Interviewer: The target is erythromycin esterase from Nocardiaceae.

Target sequence: MARPAPDRIARLLAIRAEMMADNLLAITARERHRGPTLVFAHNVHLQHTRPTGSDENWCSAGALVAAALGDRYLFLAADAAPHSAPGTLHHLLAQATTRRALFPAPALRAALRHTLEPTEPLVRGHIPLTLADLPGVDAVVFIADTDGKQHRYW

Starting minibinder: MLIFQLSRDLSLDELLDAIERLVRRARRQGRPAFSGVALDTDGRRFDVIDFDDPDSPVPSARRS

Predicted structure:
């Protein structure tokens, strides 16, 4: 009998997510008196909900942390790909800015209720956000100028 | 995964500047270009995020 790969992979991902969540909660508890904690990691680790297209048993560290922290957890999903094809979410976001912009997720969901084409990944490992992902996101931070030519930091 | 402590006085512009720098750094390194940001806000919400405005179209989220 072949290995039960789907069940094993799901179990390993759940253990990884639990370890990440435990670490983040410990850090935030230890450092809370100094100010808020910023975590920069791949969106799929920090979303409140399972990403579109992921394994049905997948659980993110973000979902676990959000369950523990409630309103203290704010997830801003960063994304880019300003040259995406017309009809994609990222093409529409690029119409709003030449540098960067913040889009509250409820506003995006209300304004963009139609089907959009999938955005092509910008690089290997990029999982572009979709409208279906937005229930797990508080806001999208779209970075249109990833070259850094028109920003105040070097 | 990168983890930073922020000032309690951090403005939205300063937060967006930090995210912008991190995304550009990831892009230069050839990593997945896009990483989310999560905060323990201690119940604070940023003044420029209007989650409840139904008349706020995507382009009107012009605050940076």
């Amino acid at each position: 009998m072949a290995r039960p790969a789907p069940d094993r992979i799901a179990r390993l991902l759940a253990i990884r997510a639990e370890m990440m969540a435990d670490n983040l909660l410990a850090i935030t508890a230890r450092e809370r008196h100094r100010g808020p904690t910023l975590v920069f990691a791949h969106n799929v680790h920090l979303q409140h909900t399972r990403p579109t297209g992921s394994d049905e048993n997948w659980c993110s560290a973000g979902a676990l942390v959000a369950a523990a922290l409630g309103d203290r957890y704010l997830f801003l999903a960063a994304d880019a790909a300003p040259h995406s094809a017309p009809g994609t979410l990222h093409h529409l976001l690029a119409q709003a800015t030449t540098r960067r912009a913040l889009f509250p997720a409820p506003a995006l969901r209300a304004a963009l209720r139609h089907t959009l084409e999938p955005t092509e990944p910008l690089v290997r490992g990029h999982i572009p956000l979709t409208l279906a992902d937005l229930p797990g996101v508080d806001a999208v931070v779209f970075i249109a100028d990833t070259d850094g030519k028109q920003h105040r930091y070097w | 995964m990168l983890i930073f402590q922020l000032s309690r006085d951090l403005s939205l512009d300063e937060l967006l500047d930090a995210i912008e720098r991190l995304v550009r750094r990831a892009r230069r390194q050839g990593r997945p270009a896009f990483s989310g940001v999560a905060l323990d806000t201690d119940g604070r919400r940023f003044d420029v995020i209007d989650f409840d405005d139904p008349d706020s179209p995507v382009p009107s989220a012009r605050r940076s």

Designer: All structures and binding changes here are computed predictions, not laboratory measurements.

Interviewer: In the binder, is the effect of leucine 2 to glutamine plus aspartate 40 to leucine positive, negative, or null?

Designer: Positive for predicted affinity. Leu40 gives up a salt bridge with target Arg72 but adds target Leu24, Val65 and Tyr73, a greasy patch that plausibly suits leucine better than a charge. Gln2 keeps only the backbone hydrogen bond to target Phe40. The pose also shifts, and neither edit can take sole credit. Both enter the template, the design that later edits build on.

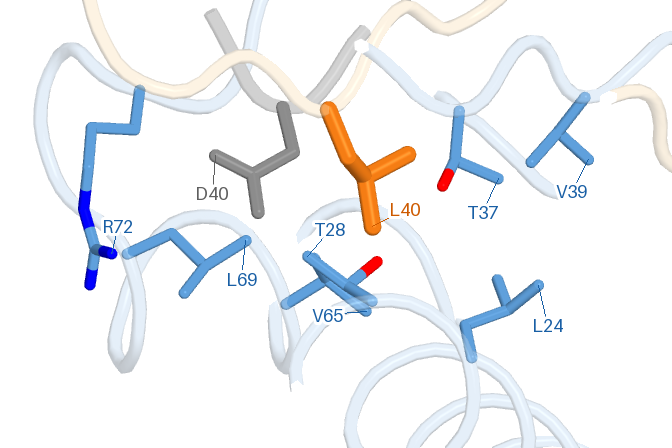
Aspartate 40 to leucine, with the old side chain gray, the new one orange, and target residues including Leu24, Val65 and Arg72 blue. These views use one predicted model apiece and draw its polar contacts as dashes; only those that persist from model to model count as bonds in the text.

Interviewer: Tighter or looser binding after leucine 22 to asparagine, valine 37 to serine and glycine 43 to proline?

Designer: Looser, as modelled, so the template stands. Asn22 and Ser37 still touch target Phe40, but Ser37 loses target Leu38 and the backbone pairing with target Leu76. Pro43 rests against target Asp71 and Arg72. Placing polar groups on a hydrophobic surface may be the cost.

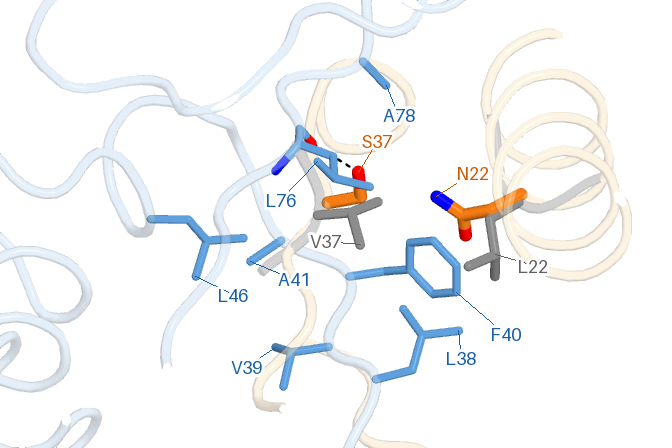
Valine 37 to serine and leucine 22 to asparagine, with target Leu38, Phe40 and Leu76.

Interviewer: Do glutamate 14 to lysine, phenylalanine 34 to leucine and glycine 36 to leucine make a better or a worse binder?

Designer: A worse one in the prediction, so they are dropped. Gly36 hydrogen-bonds through its backbone to target Ala41 and Asn43, whereas Leu36 pairs with target Ala78, suggesting that bulk displaces the strand. Position 34 trades target His126 for Leu122, and position 14 has no lasting contact either way.

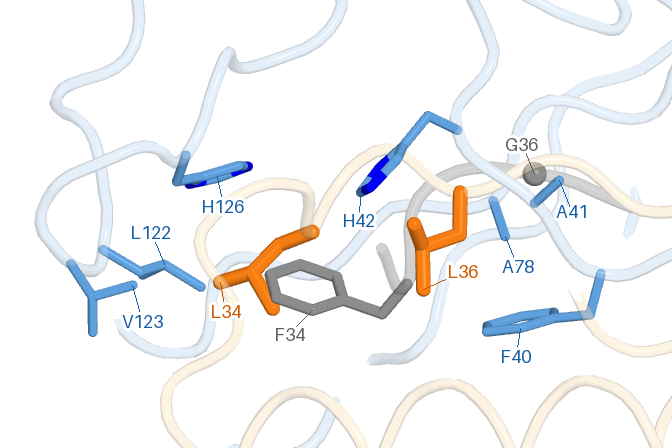
Glycine 36 to leucine and phenylalanine 34 to leucine, with target Ala41, Ala78, Leu122 and His126.

Interviewer: Could arginine 27 to glutamate weaken the interaction?

Designer: Unlikely; predicted binding stays similar, and the template keeps arginine. This helix position loses its salt bridge with target Asp145 and touches target Lys149 instead, so that bridge seems replaceable.

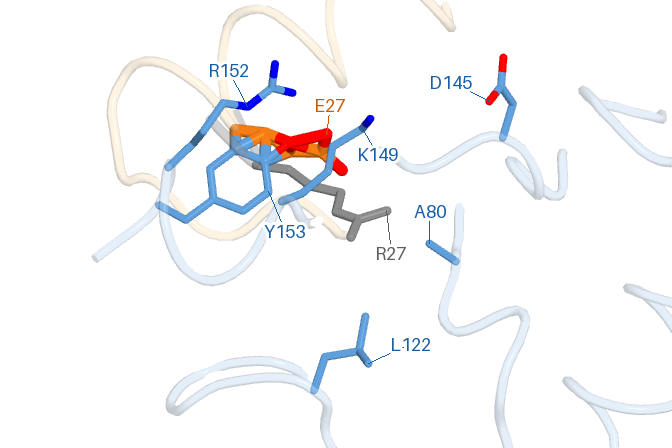
Arginine 27 to glutamate, with target Asp145 and Lys149.

Interviewer: What is the effect on affinity of leucine 22 to valine, glycine 36 to alanine and alanine 61 to serine?

Designer: Negative, as computed, so none is kept. Ala36 loses the backbone bonds to target Ala41 and Asn43, and the pose moves; perhaps even a methyl group is too much there. Val22 still meets target Phe40, while loop position 61 stays off the interface.

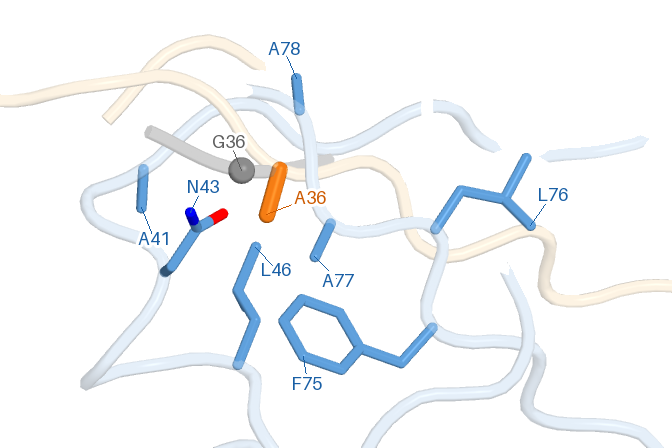
Glycine 36 to alanine, with target Ala41, Asn43 and Leu76.

Interviewer: Tighter or looser after methionine 1 to isoleucine, leucine 16 to methionine and arginine 21 to asparagine?

Designer: Neither, really, in the prediction, and the template is unchanged. Ile1 keeps target Met20, Val39 and Ala41. Met16 keeps target Arg100, Leu102 and Val141 and adds Ala101. Both sites appear to accept another hydrophobic residue, and position 21 has no steady partner.

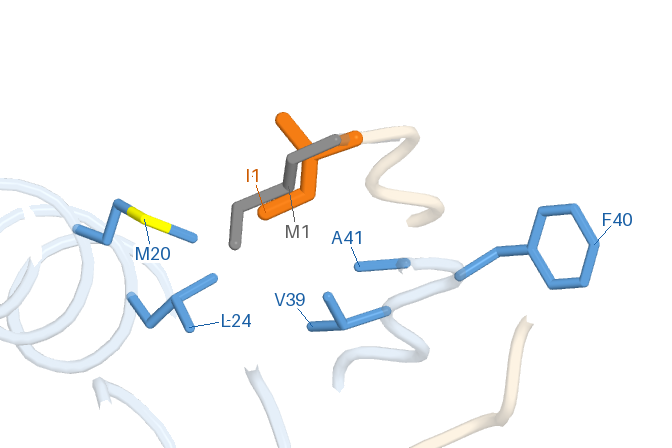
Methionine 1 to isoleucine, with target Met20, Val39 and Ala41.

Interviewer: Is the binder better or worse with serine 7 to asparagine, leucine 15 to glutamate and glycine 36 to aspartate?

Designer: Predicted to be far worse, so the design is discarded. It cannot be placed reliably on the target, leaving no new contacts to read. In the template, Leu15 lies near target Leu38 and Leu76, and Gly36 pairs with target Ala41. Burying charges in those places could be costly.

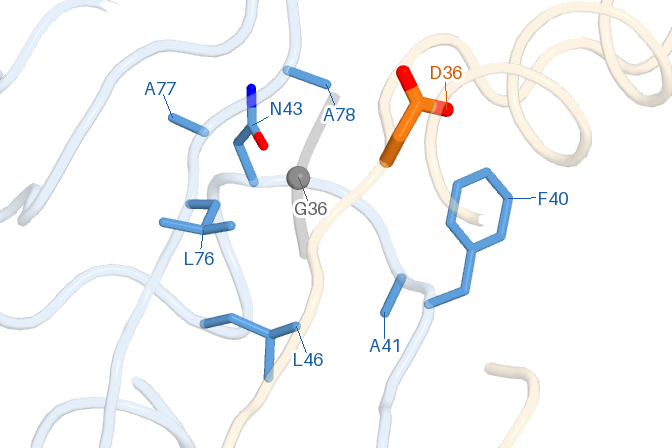
Glycine 36 to aspartate, with target Phe40, Ala41 and Asn43.

Interviewer: Could leucine 22 to phenylalanine and arginine 24 to proline weaken the interaction?

Designer: Yes, they are expected to, and the template stays. Phe22 still touches target Phe40, and position 24 only grazes the target before and after, so those contacts explain little. Proline may distort the binder's helix, where Leu16 loses target Leu102.

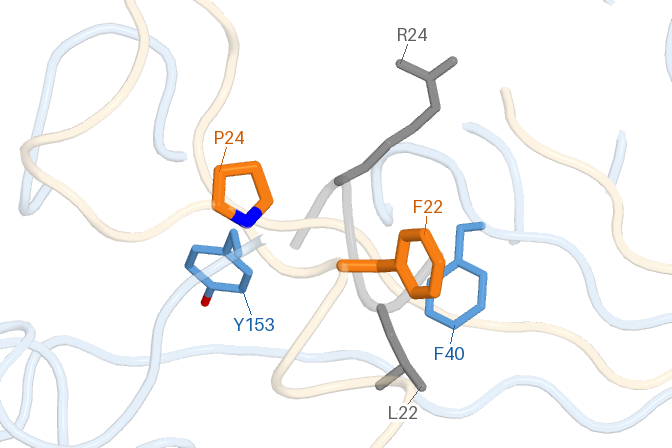
Arginine 24 to proline and leucine 22 to phenylalanine, with target Phe40 and Tyr153 and the old binder overlaid on the new pose.

Interviewer: Positive, negative, or null for aspartate 13 to threonine with arginine 21 to alanine?

Designer: Null for modelled affinity, so neither carries forward. Thr13 gives up a salt bridge and a backbone hydrogen bond to target Arg100, which suggests they contribute little. Position 21 again has no stable contact.

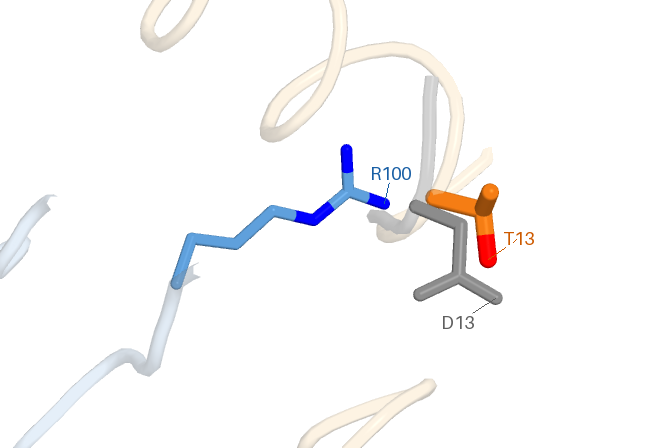
Aspartate 13 to threonine, with target Arg100.

Interviewer: Tighter or looser with glutamine 5 to threonine and arginine 8 to proline?

Designer: About the same, as predicted, so the template holds. Position 5 swaps a hydrogen bond with target Thr37 for one with Glu31, and Pro8 loses the backbone pairing with target Arg34. This edge of the interface seems tolerant.

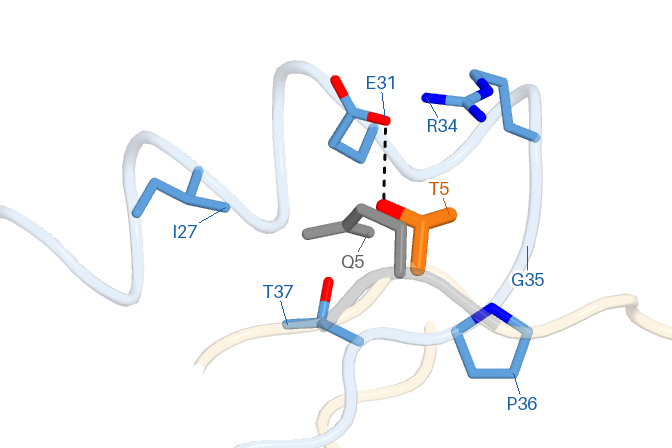
Glutamine 5 to threonine, with target Glu31, Arg34 and Thr37.

Interviewer: Does phenylalanine 34 to aspartate give a better or a worse binder?

Designer: A better one by prediction, and Asp34 joins the template. In this loop, Phe34 only leans on target His126. Asp34 keeps that contact, bonds through its backbone to target Asn43, and hydrogen-bonds to the backbone of target Ile127. A small hydrogen-bond acceptor probably anchors the loop better than an aromatic ring.

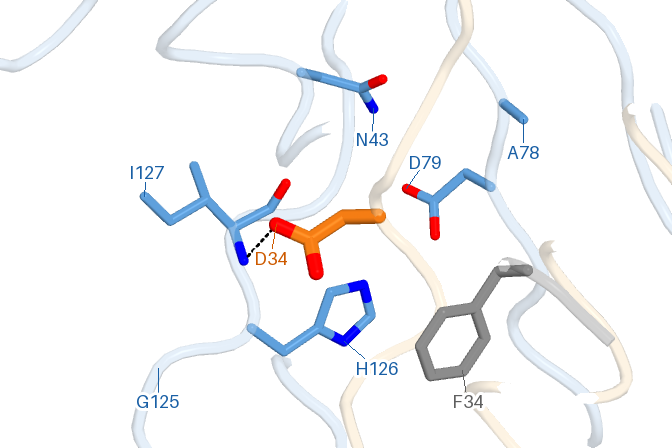
Phenylalanine 34 to aspartate, with target Asn43, His126 and Ile127 and the old binder overlaid on the new pose.

Interviewer: Could phenylalanine 4 to glutamine, leucine 39 to asparagine and phenylalanine 46 to glutamate weaken binding?

Designer: Yes, the predicted loss is large, so they are dropped. No trustworthy bound arrangement emerges. In the template, these side chains together cover target Pro36, Leu38 and Leu74. Polar replacements presumably strip that hydrophobic cover, though their shares cannot be separated.

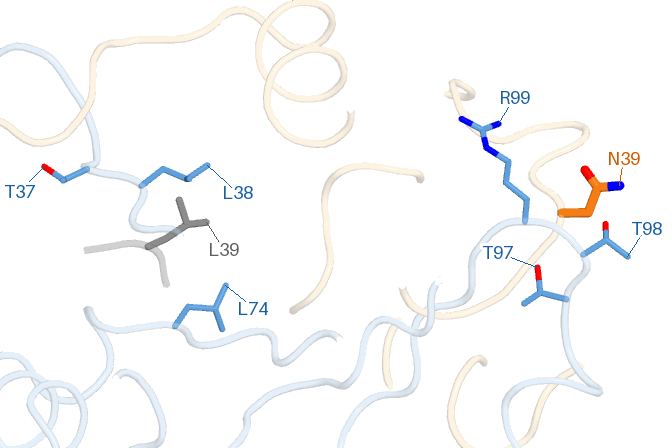
Leucine 39 to asparagine, overlaid on the earlier pose, with target Leu38 and Leu74.

Interviewer: What effect do arginine 27 to isoleucine, serine 35 to valine and glycine 36 to alanine have on affinity?

Designer: A negative one, as computed, leaving the template as it is. Ala36 again loses the backbone bonds to target Ala41 and Asn43. Val35 loses target His42, and position 27 moves from target Trp154 to Leu122. Each design replacing Gly36 fares worse, which implicates that position, although it is never edited alone.

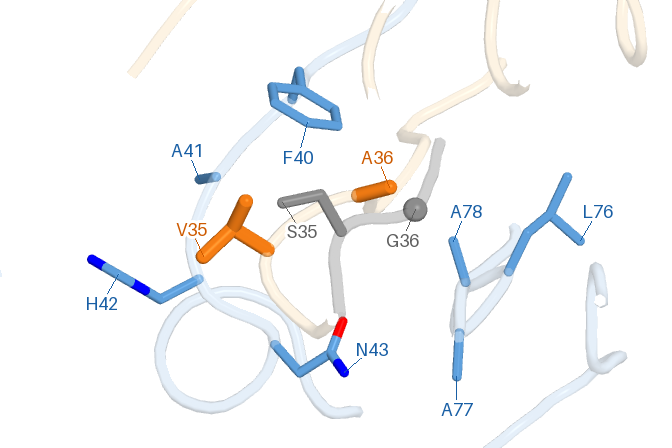
Glycine 36 to alanine and serine 35 to valine, with target Phe40, Ala41, His42 and Asn43.

Interviewer: Tighter or looser after leucine 6 to isoleucine and leucine 15 to valine?

Designer: Looser in the prediction, so both leucines stay. Ile6 still touches target Pro36 and Leu38 but loses the backbone bond to Pro36, and the shorter Val15 hardly reaches target Leu76. Shape and reach may matter even when hydrophobicity is preserved.

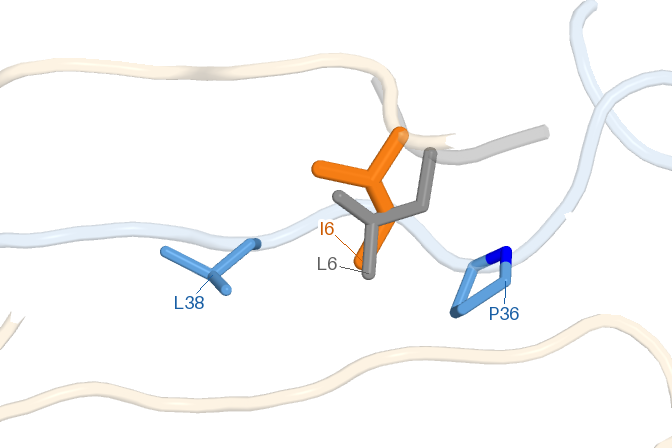
Leucine 6 to isoleucine, with target Pro36 and Leu38.

Interviewer: Better or worse with aspartate 34 to histidine?

Designer: Worse, as modelled, so Asp34 remains. His34 keeps the backbone pairing with target Asn43 but loses target His126 and Ile127. That suggests aspartate's side chain contributes something beyond the backbone pairing.

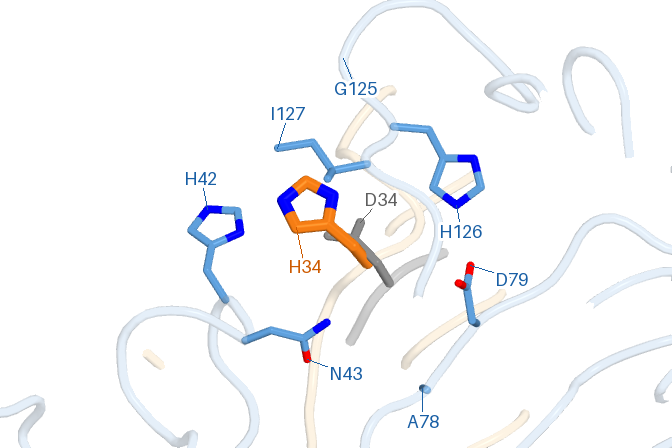
Aspartate 34 to histidine, with target Asn43, His126 and Ile127.

Interviewer: Could valine 23 to phenylalanine, alanine 33 to proline and serine 35 to tyrosine weaken the interaction?

Designer: Unlikely; they are predicted to strengthen it, and all enter the template. Phe23 leaves target Phe40, keeps Ile143 and reaches Ala80 and Thr146. Pro33 adds target His126, Tyr35 adds target Ala41, and the binder's Asp34 gains a hydrogen bond to target His42. The rings may fill spare room while proline steadies the loop, but no edit is isolated.

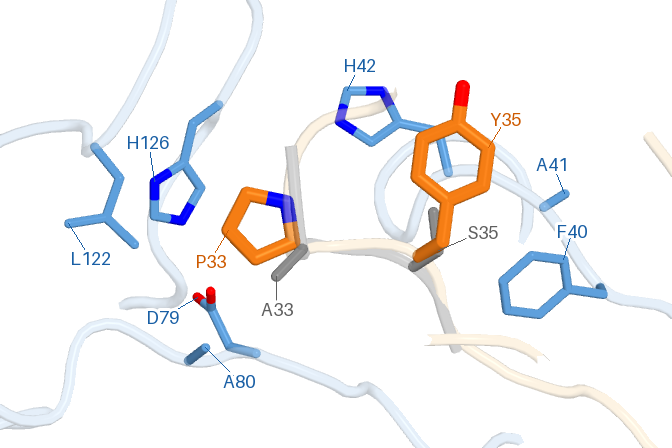
Serine 35 to tyrosine and alanine 33 to proline, with target Phe40, Ala41, His42, Ala80 and His126.

Interviewer: Is the effect of alanine 38 to proline positive, negative, or null?

Designer: Strongly negative for predicted affinity, so alanine stays. The contacts do not explain it: Pro38 retains a backbone bond with target Val39, still touches Leu46 and Tyr73, and adds Phe75. Proline lacks an amide hydrogen and restricts the backbone, so it may strain this paired strand.

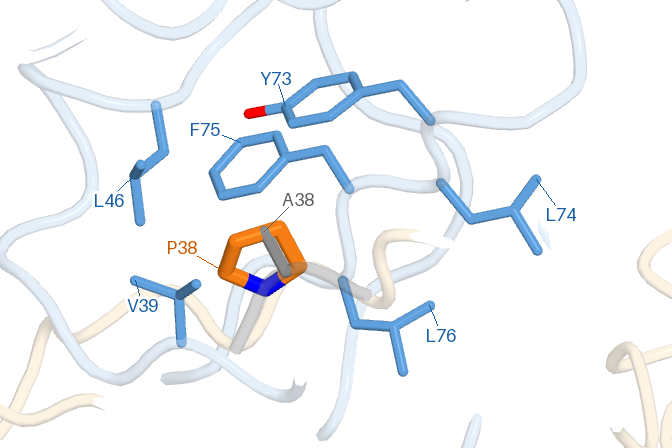
Alanine 38 to proline, with target Val39, Leu46, Tyr73 and Phe75.

Interviewer: Which design is best overall?

Designer: The current template, carrying Gln2, Phe23, Pro33, Asp34, Tyr35 and Leu40. It is predicted to bind far better than the start, with a confidently modelled interface.

Final sequence: MQIFQLSRDLSLDELLDAIERLFRRARRQGRPPDYGVALLTDGRRFDVIDFDDPDSPVPSARRS

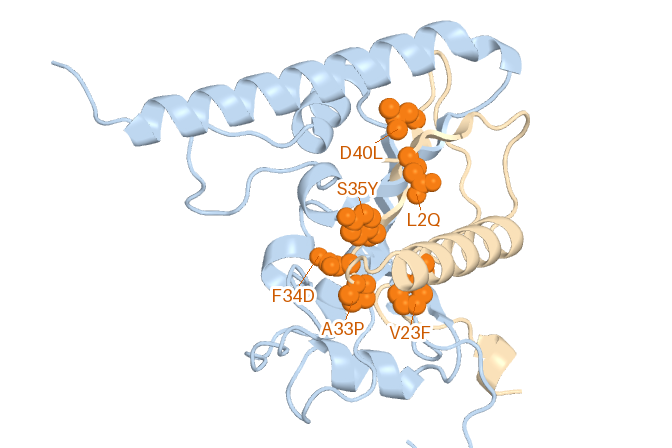
The final complex, with the target pale blue, the binder pale orange and side chains that differ from the start as orange spheres.

Interviewer: What does this target want from a binder?

Designer: The predictions favor backbone pairing with its strands, reinforced by hydrophobic side chains. Binder positions 2, 4 and 6 pair with target Phe40, Leu38 and Pro36, while binder residues 36 to 40 pair with the target strands around Val39 and Leu74. That stretch appears to need glycine at 36, alanine rather than proline at 38, and hydrophobic residues at 37, 39 and 40, with Phe4, Leu6 and Phe46 providing cover nearby.

They also favor aspartate at binder position 34, beside target His42 and Ile127, and Phe23, Pro33 and Tyr35 as a group. The binder's helix supplies hydrophobic contacts from Leu15, Leu16, Ile19 and Leu22, while its Asp17 and Glu20 form salt bridges with target Arg99 and Arg100, although no edit tests those acids. Binder positions 1, 5, 8, 13 and 21 look more forgiving.

The clearest things to avoid are proline at 38 and histidine or phenylalanine at 34. With less certainty, because the edits come in groups, the predictions also disfavor replacing Gly36, putting proline at 24, and adding polar residues to the hydrophobic face.